The target was 6-carboxy-5,6,7,8-tetrahydropterin synthase.

Target sequence: MNRAGSASVSGTGSSDSLHPSGPRESALFSITVRDHVMIAHSLRGEVFGPAQQRHGATYLVDATFRRRELDADGIVVDIALATAQLSATLADLNHRDLDEHPEFAGLNTTTEFLARTIADRLAERIAAGALGPGAAGLTGLAVTLHESHVAWASYEREL

Starting minibinder sequence: MSRYRRLLHEAGLELIRIREEGDGEYDEEDVEILREIQFAEIESEEEERAAEERLERLLRRLRRR

Predicted structure:
Amino acid sequence: MNRAGSASVSGTGSSDSLHPSGPRESALFSITVRDHVMIAHSLRGEVFGPAQQRHGATYLVDATFRRRELDADGIVVDIALATAQLSATLADLNHRDLDEHPEFAGLNTTTEFLARTIADRLAERIAAGALGPGAAGLTGLAVTLHESHVAWASYEREL
Amino acid sequence: MSRYRRLLHEAGLELIRIREEGDGEYDEEDVEILREIQFAEIESEEEERAAEERLERLLRRLRRR
Repeated sequence: MNRAGSASVSGTGSSDSLHPSGPRESALFSITVRDHVMIAHSLRGEVFGPAQQRHGATYLVDATFRRRELDADGIVVDIALATAQLSATLADLNHRDLDEHPEFAGLNTTTEFLARTIADRLAERIAAGALGPGAAGLTGLAVTLHESHVAWASYEREL
Repeated sequence: MSRYRRLLHEAGLELIRIREEGDGEYDEEDVEILREIQFAEIESEEEERAAEERLERLLRRLRRR
């Protein structure tokens, strides 16, 4: 098994290297696209203080796509497609009261929770081919929700 | 929670109310104003008070709709 992700057609190589790879093998290329989402919700728990009451929350949302090797065109991912897929993923959440959303019943829709939710839905779109054939080489995805210019939460996963 | 953050939470809620009630389509410029205030680099108490005043004006406008 080749854990380096560099051999898309050869999944049979041994991954038992005795030494860490050099800086280039551990390096990643990335592209980030940004959109925004506005929701209403309330959070259960004393730690949340006034946020326990229903309130609006706006986030800047960064989606970062990562790969080890550029594709045949020398890119990570088509930025227009990435932007469109992020926007489409956010559309189900945008301008809604998440307390009334059946999918989230009984759950705290914290910034961290939402980062994971968005990342997983975007990963499903990627797996379905929404970013085109070149995107098969993507190895990672991170989603960051910014609460202010100094505070954010992220969720990172493999693809 | 600070007065600034409370006003941000209230403004966001009003924008969602307007959208949900369907009676008045909110102005995309109001959404942009809220984002601009929320993500601005505020470095002083004077700047924070100015942001609060902007939020209060926004809220008054939204509550008239």

All structures and changes in binding described here were predicted by computer, and none was measured.

## Trial 1: I16Y

The replacement I16Y, in the binder's first helix, was predicted to be very harmful. Isoleucine had nestled against target M38, I39, A40 and H95. Tyrosine gave up M38 and I39 and reached toward target R54, R96 and D97, which suggested that its ring was too large for the original site.

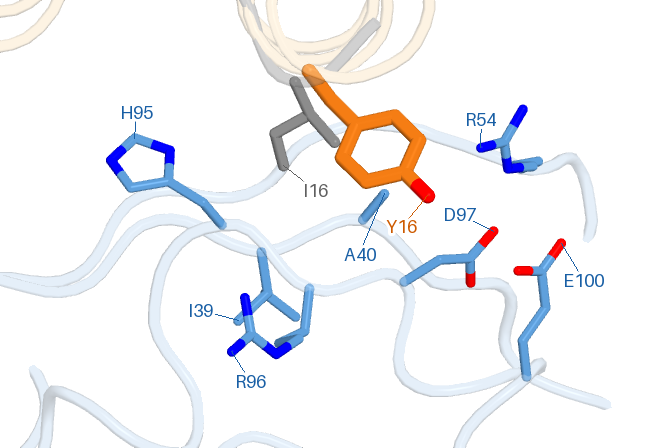
I16Y with target I39, A40, R54, H95, R96 and D97, showing the old side chain in gray, the new one in orange and target residues in blue. Only one of the repeated predictions is pictured each time, with dashes for its possible hydrogen bonds; only those that persist from model to model count as bonds in the text.

## Trial 2: R19P and F39L

Together, R19P and F39L did severe harm to predicted binding. R19 had rested on target H95, while F39, in the second helix, had spread across target T58, Y59, L60, H146, E147 and S148. The variant could not be placed reliably. Proline may have disrupted the first helix, or leucine may have been too small to replace the ring.

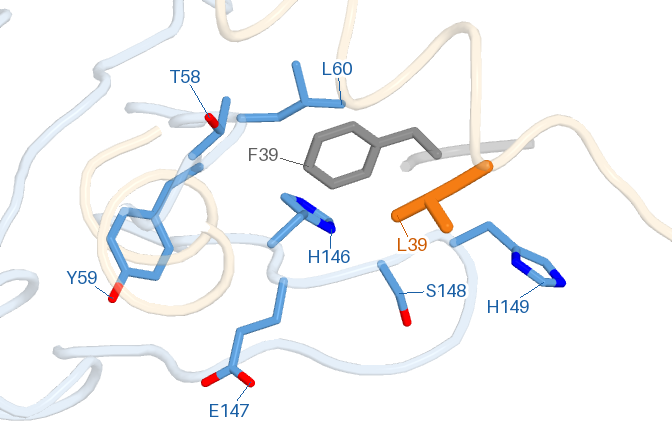
F39L, with the variant laid onto the parent's pose, near target T58, Y59, L60 and H146 to H149.

## Trial 3: Q38L and E41T

The pair Q38L and E41T was predicted to be harmful. Q38, in the second helix, had hydrogen-bonded to the backbone of target T58 and E147. Leucine, whose side chain cannot do so, lay against target H36, T58 and L60, and loop residue 41 lost its hold on target H149. The binder also shifted, rearranging contacts along its first helix, so the cost could not be traced to one interaction.

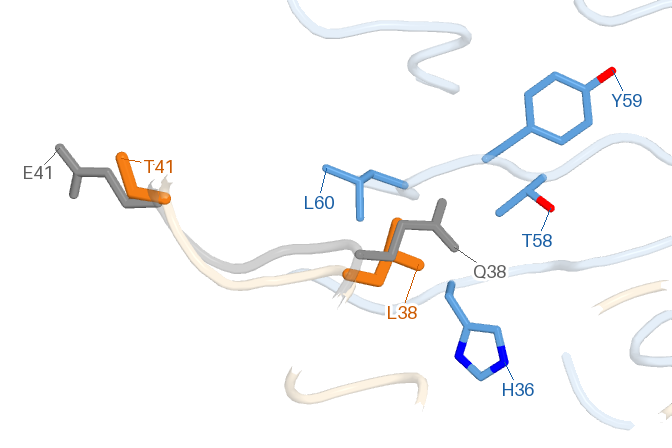
Q38L and E41T, with the old binder laid onto the new pose, near target H36, T58, Y59 and L60.

## Trial 4: E20Y and L34S

Combining E20Y with L34S was very harmful in the prediction. E20, in the first helix, had formed a salt bridge with target R54, though near the like charge of target E100. L34, in the second, had only grazed target M38 and T58. No dependable binding arrangement emerged, perhaps because the salt bridge was removed or because serine supported the helix less well than leucine.

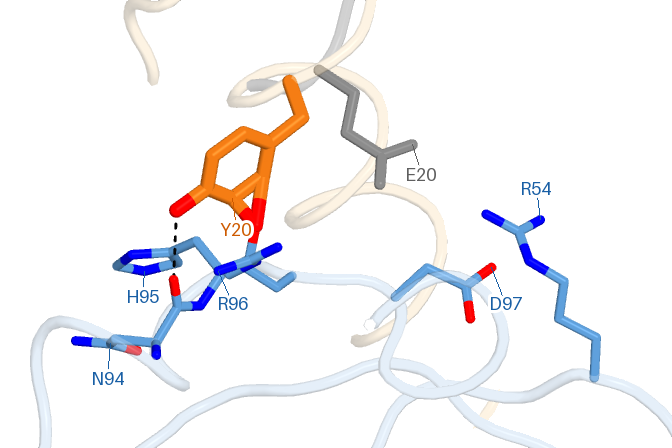
E20Y beside target R54 and N94 to D97.

## Trial 5: H9K and L15T

H9K and L15T, both in the first helix, were predicted to do great harm. H9 had leaned on target H55 and shared a backbone hydrogen bond with target G56, while L15 had touched target M38. The variant's placement was uncertain. Threonine, more polar than leucine and less suited to a helix, was a plausible cause, but lysine could also have contributed.

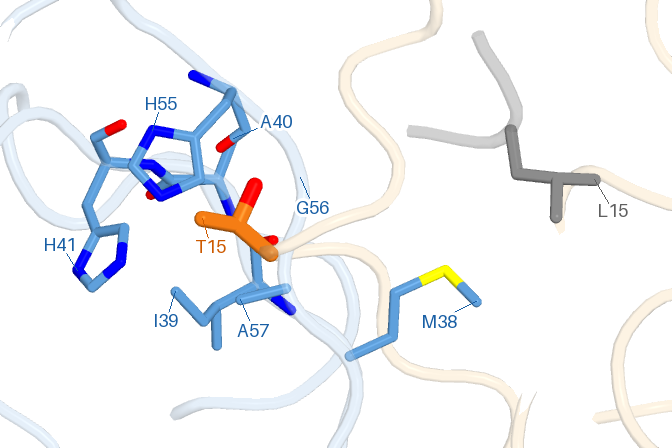
L15T, with the variant laid onto the parent's pose, near target M38 to H41 and H55 to A57.

## Trial 6: E20M and Q38R

The prediction for E20M with Q38R was strongly harmful. Arginine preserved glutamine's hydrogen bonds to the backbone of target T58 and E147, whereas methionine traded the salt bridge with target R54 for contact with target D97. The missing charge pair was the more visible loss, although a cost from the longer, charged arginine could not be excluded.

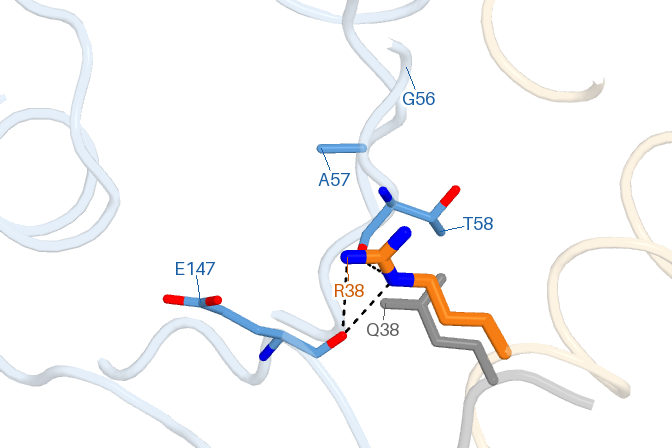
Q38R with target G56, A57, T58 and E147.

## Trial 7: H9I and I16V

Making H9I alongside I16V was predicted to be highly harmful. I9 touched target H55 and G56 but lacked the backbone hydrogen bond, and the shorter V16 kept target I39 and H95 while losing M38 and A40. Binder E20 also lost its salt bridge, and F39 its contact with target T58. Valine probably underfilled its site, though its effect was not isolated.

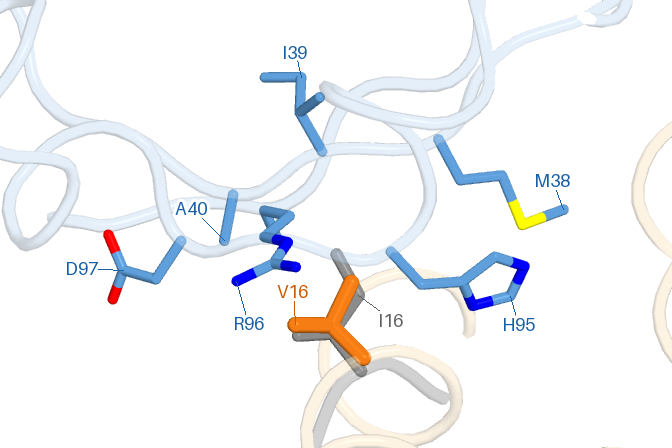
I16V among target M38, I39, A40 and H95 to D97.

## Trial 8: E41P

E41P was predicted to be helpful, and the variant became the parent sequence. This loop position touched target H149 both before and after, while neighboring binder A40 lost its backbone hydrogen bond to that histidine. The contacts therefore did not explain the gain. Proline may have stiffened the loop in a useful shape.

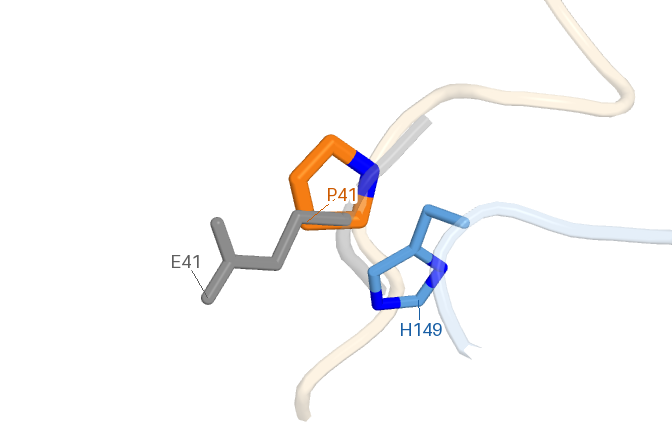
E41P next to target H149.

## Trial 9: I42P

Adding I42P to the new parent sequence was predicted to be harmful. Isoleucine had only brushed target H149, and proline made no lasting contact. New interactions elsewhere, of binder I16 with target R96 and binder E20 with the backbone of target D97, did not account for the decline. Possibly a second consecutive proline constrained the loop too much.

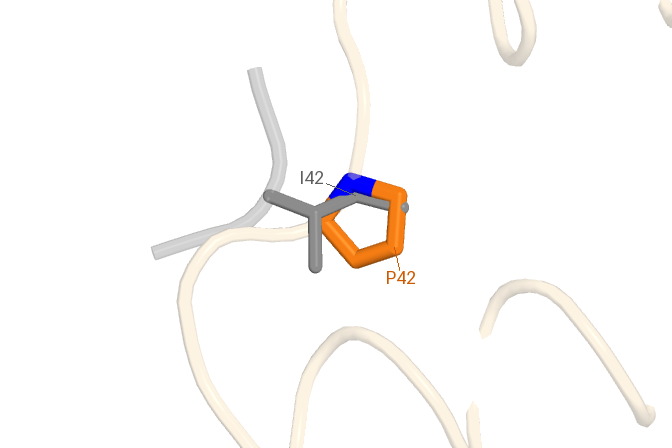
I42P, with the old binder laid onto the new pose and no target residue close enough to draw.

## Trial 10: F39M

On its own, F39M was very harmful to predicted binding. Methionine retained target L60, H146 and S148 but no longer reached T58, Y59 or E147. Hydrophobic character alone thus seemed insufficient here, as a flexible chain covered less of this surface than a broad, flat ring.

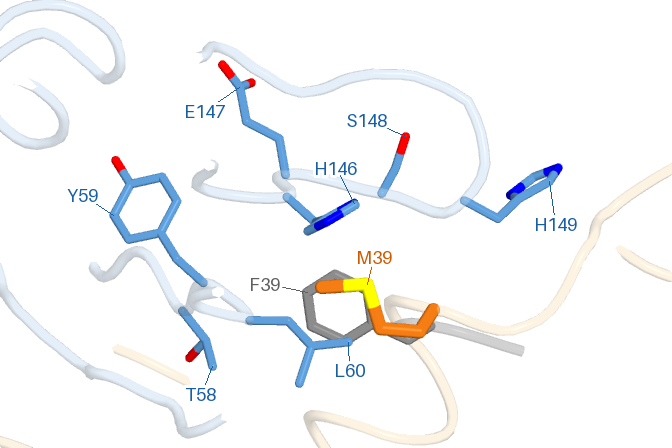
F39M against target T58, Y59, L60 and H146 to H149.

## Trial 11: D27G and R35M

Great harm was predicted when D27G and R35M came together. Loop residue D27 had made no consistent target contact, whereas R35, in the second helix, had hydrogen-bonded to target H36 and lain against both it and target L60. The variant had no trustworthy placement. Removing arginine's polar group or loosening the loop with glycine could each have been responsible.

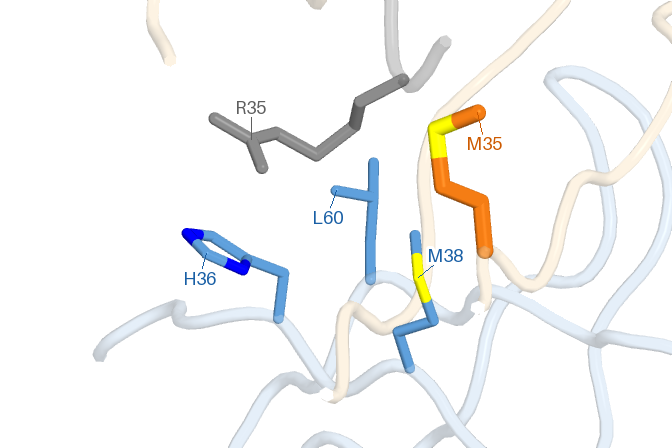
R35M, with the variant laid onto the parent's pose, near target H36, M38 and L60.

## Trial 12: M1Q and L13I

M1Q paired with L13I was predicted to be strongly harmful. At the binder's N-terminus, glutamine only skimmed target P50, where methionine had made nonpolar contact. In the first helix, I13 kept target R54 and H55 and added G56. These modest changes did not readily explain so large a drop.

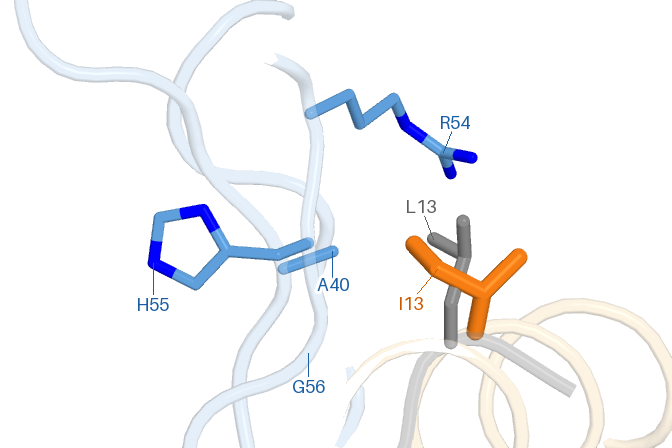
L13I with target A40, R54, H55 and G56.

## Trial 13: L13F and F39W

The replacements L13F and F39W proved very harmful in the model. L13 had sat against target R54 and H55, and F39 on its broad patch around target L60 and H146. With both side chains enlarged, the binder could not be positioned with confidence, so crowding at either site remained only a guess.

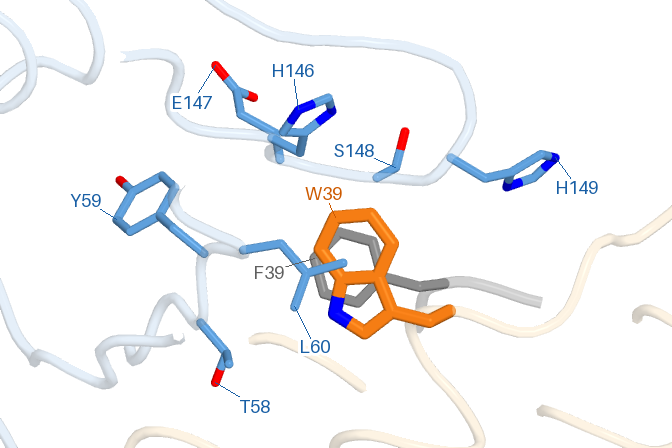
F39W near target T58, Y59, L60 and H146 to H149.

## Trial 14: G12T and E45P

G12T with E45P was predicted to be helpful, and both joined E41P in the parent sequence. Glycine, in the first helix, had scarcely reached target M38 and G56. Threonine settled against both, added target A57 and hydrogen-bonded to target T58. Binder L13 and Y26 gained contacts with target G56 and M38, respectively, and binder A40 regained its bond to target H149.

Position 45, in the third helix, had no stable target contact in either form. Filling the space beside glycine was therefore the likelier explanation, though proline may have helped through the fold.

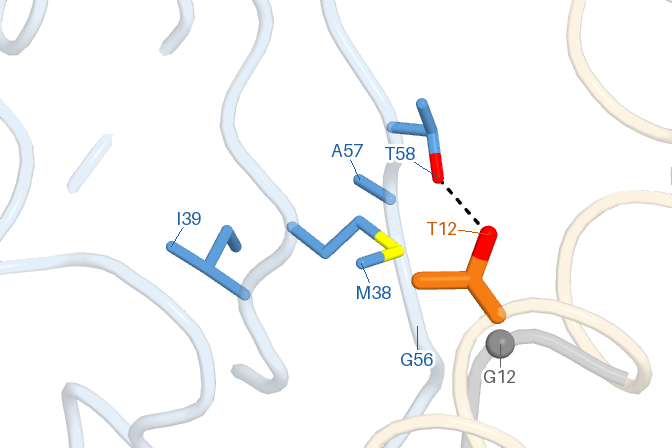
G12T among target M38, I39, G56, A57 and T58.

## Trial 15: I16L and Q38Y

Predicted binding was badly harmed by I16L with Q38Y. Leucine touched the same target residues as isoleucine, while tyrosine kept the hydrogen bond to the backbone of target T58 but lost the one to E147. Binder Y26, F39 and P41 also parted from target M38, E147 and H149, respectively. The bulky tyrosine may have displaced its neighbors, although leucine's different shape could have mattered too.

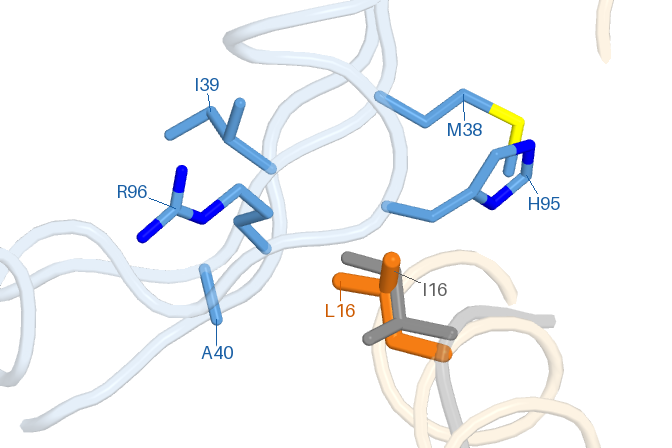
I16L with target M38, I39, A40, H95 and R96.

## Trial 16: H9Q and I42T

H9Q and I42T were jointly predicted to be helpful and were carried into the parent sequence. Glutamine stayed against target H55 and G56, without the backbone hydrogen bond to G56. In the loop, threonine touched target H149 as lightly as isoleucine had. The contacts offered no clear reason for the benefit, and neither replacement could be credited alone.

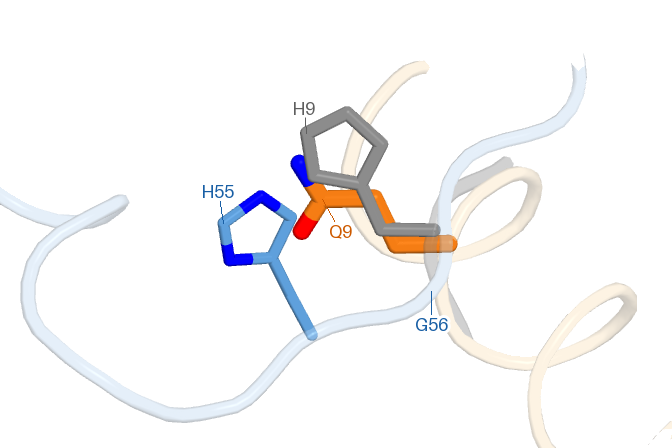
H9Q beside target H55 and G56.

## Trial 17: L13Y and L15Y

Introducing L13Y and L15Y was predicted to be very harmful. Y13 kept target H55 but exchanged G56 for target A40 and R54, while Y15 remained on target M38. Despite some new contacts elsewhere, binder T12 lost its hydrogen bond to target T58, and binder Y26 left M38. The larger rings may have changed how the first helix was seated.

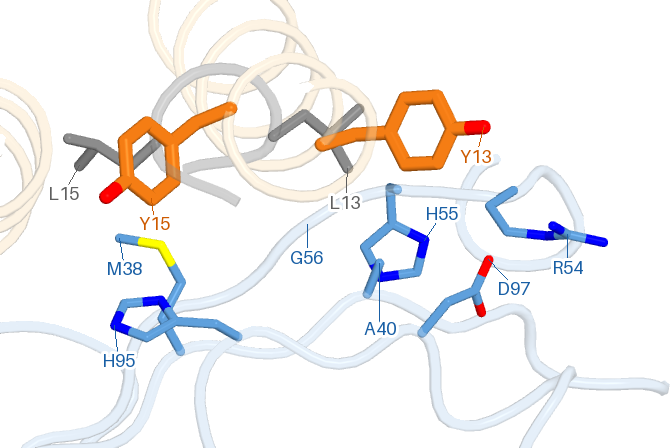
L13Y and L15Y with target M38, A40, R54, H55 and G56.

## What the predictions favored

The best design came from trial 16, carried H9Q, G12T, E41P, I42T and E45P, and was predicted to bind far better than the start.

Final sequence: MSRYRRLLQEATLELIRIREEGDGEYDEEDVEILREIQFAPTESPEEERAAEERLERLLRRLRRR

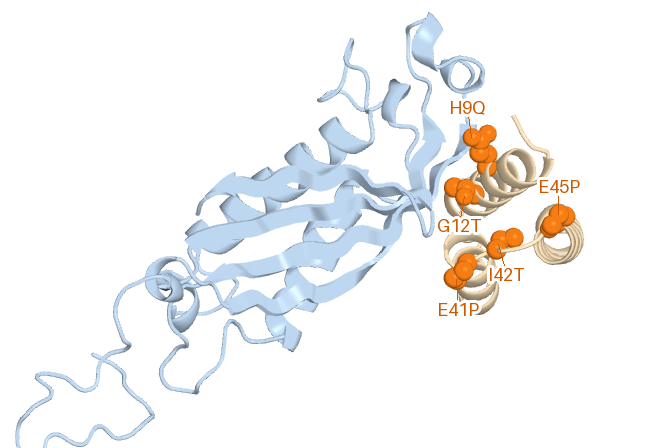
The whole final complex, with the target pale blue, the binder pale orange and side chains that differ from the start as orange spheres.

Along the binder's first helix, the predictions favored moderately sized side chains that fitted closely. These were threonine at 12 bonding to target T58, isoleucine at 16 against target M38, I39, A40 and H95, and leucines at 13 and 15, with glutamine accepted at 9. Binder R19 and Y26 added support at target H95.

In the second helix, they favored phenylalanine at 39 across the target strands bearing L60 and H146. Glutamine at 38 supplied hydrogen bonds to the backbone of target T58 and E147, and arginine at 35 bonded to target H36. In the following loop, proline suited position 41, beside target H149.

The clearest replacements to avoid, each tested alone, were I16Y, F39M and I42P. Aromatic rings at 13 or 15, proline at 19, and departures from E20, R35 or Q38 were also disfavored, but they appeared only in pairs, so their individual costs remained uncertain.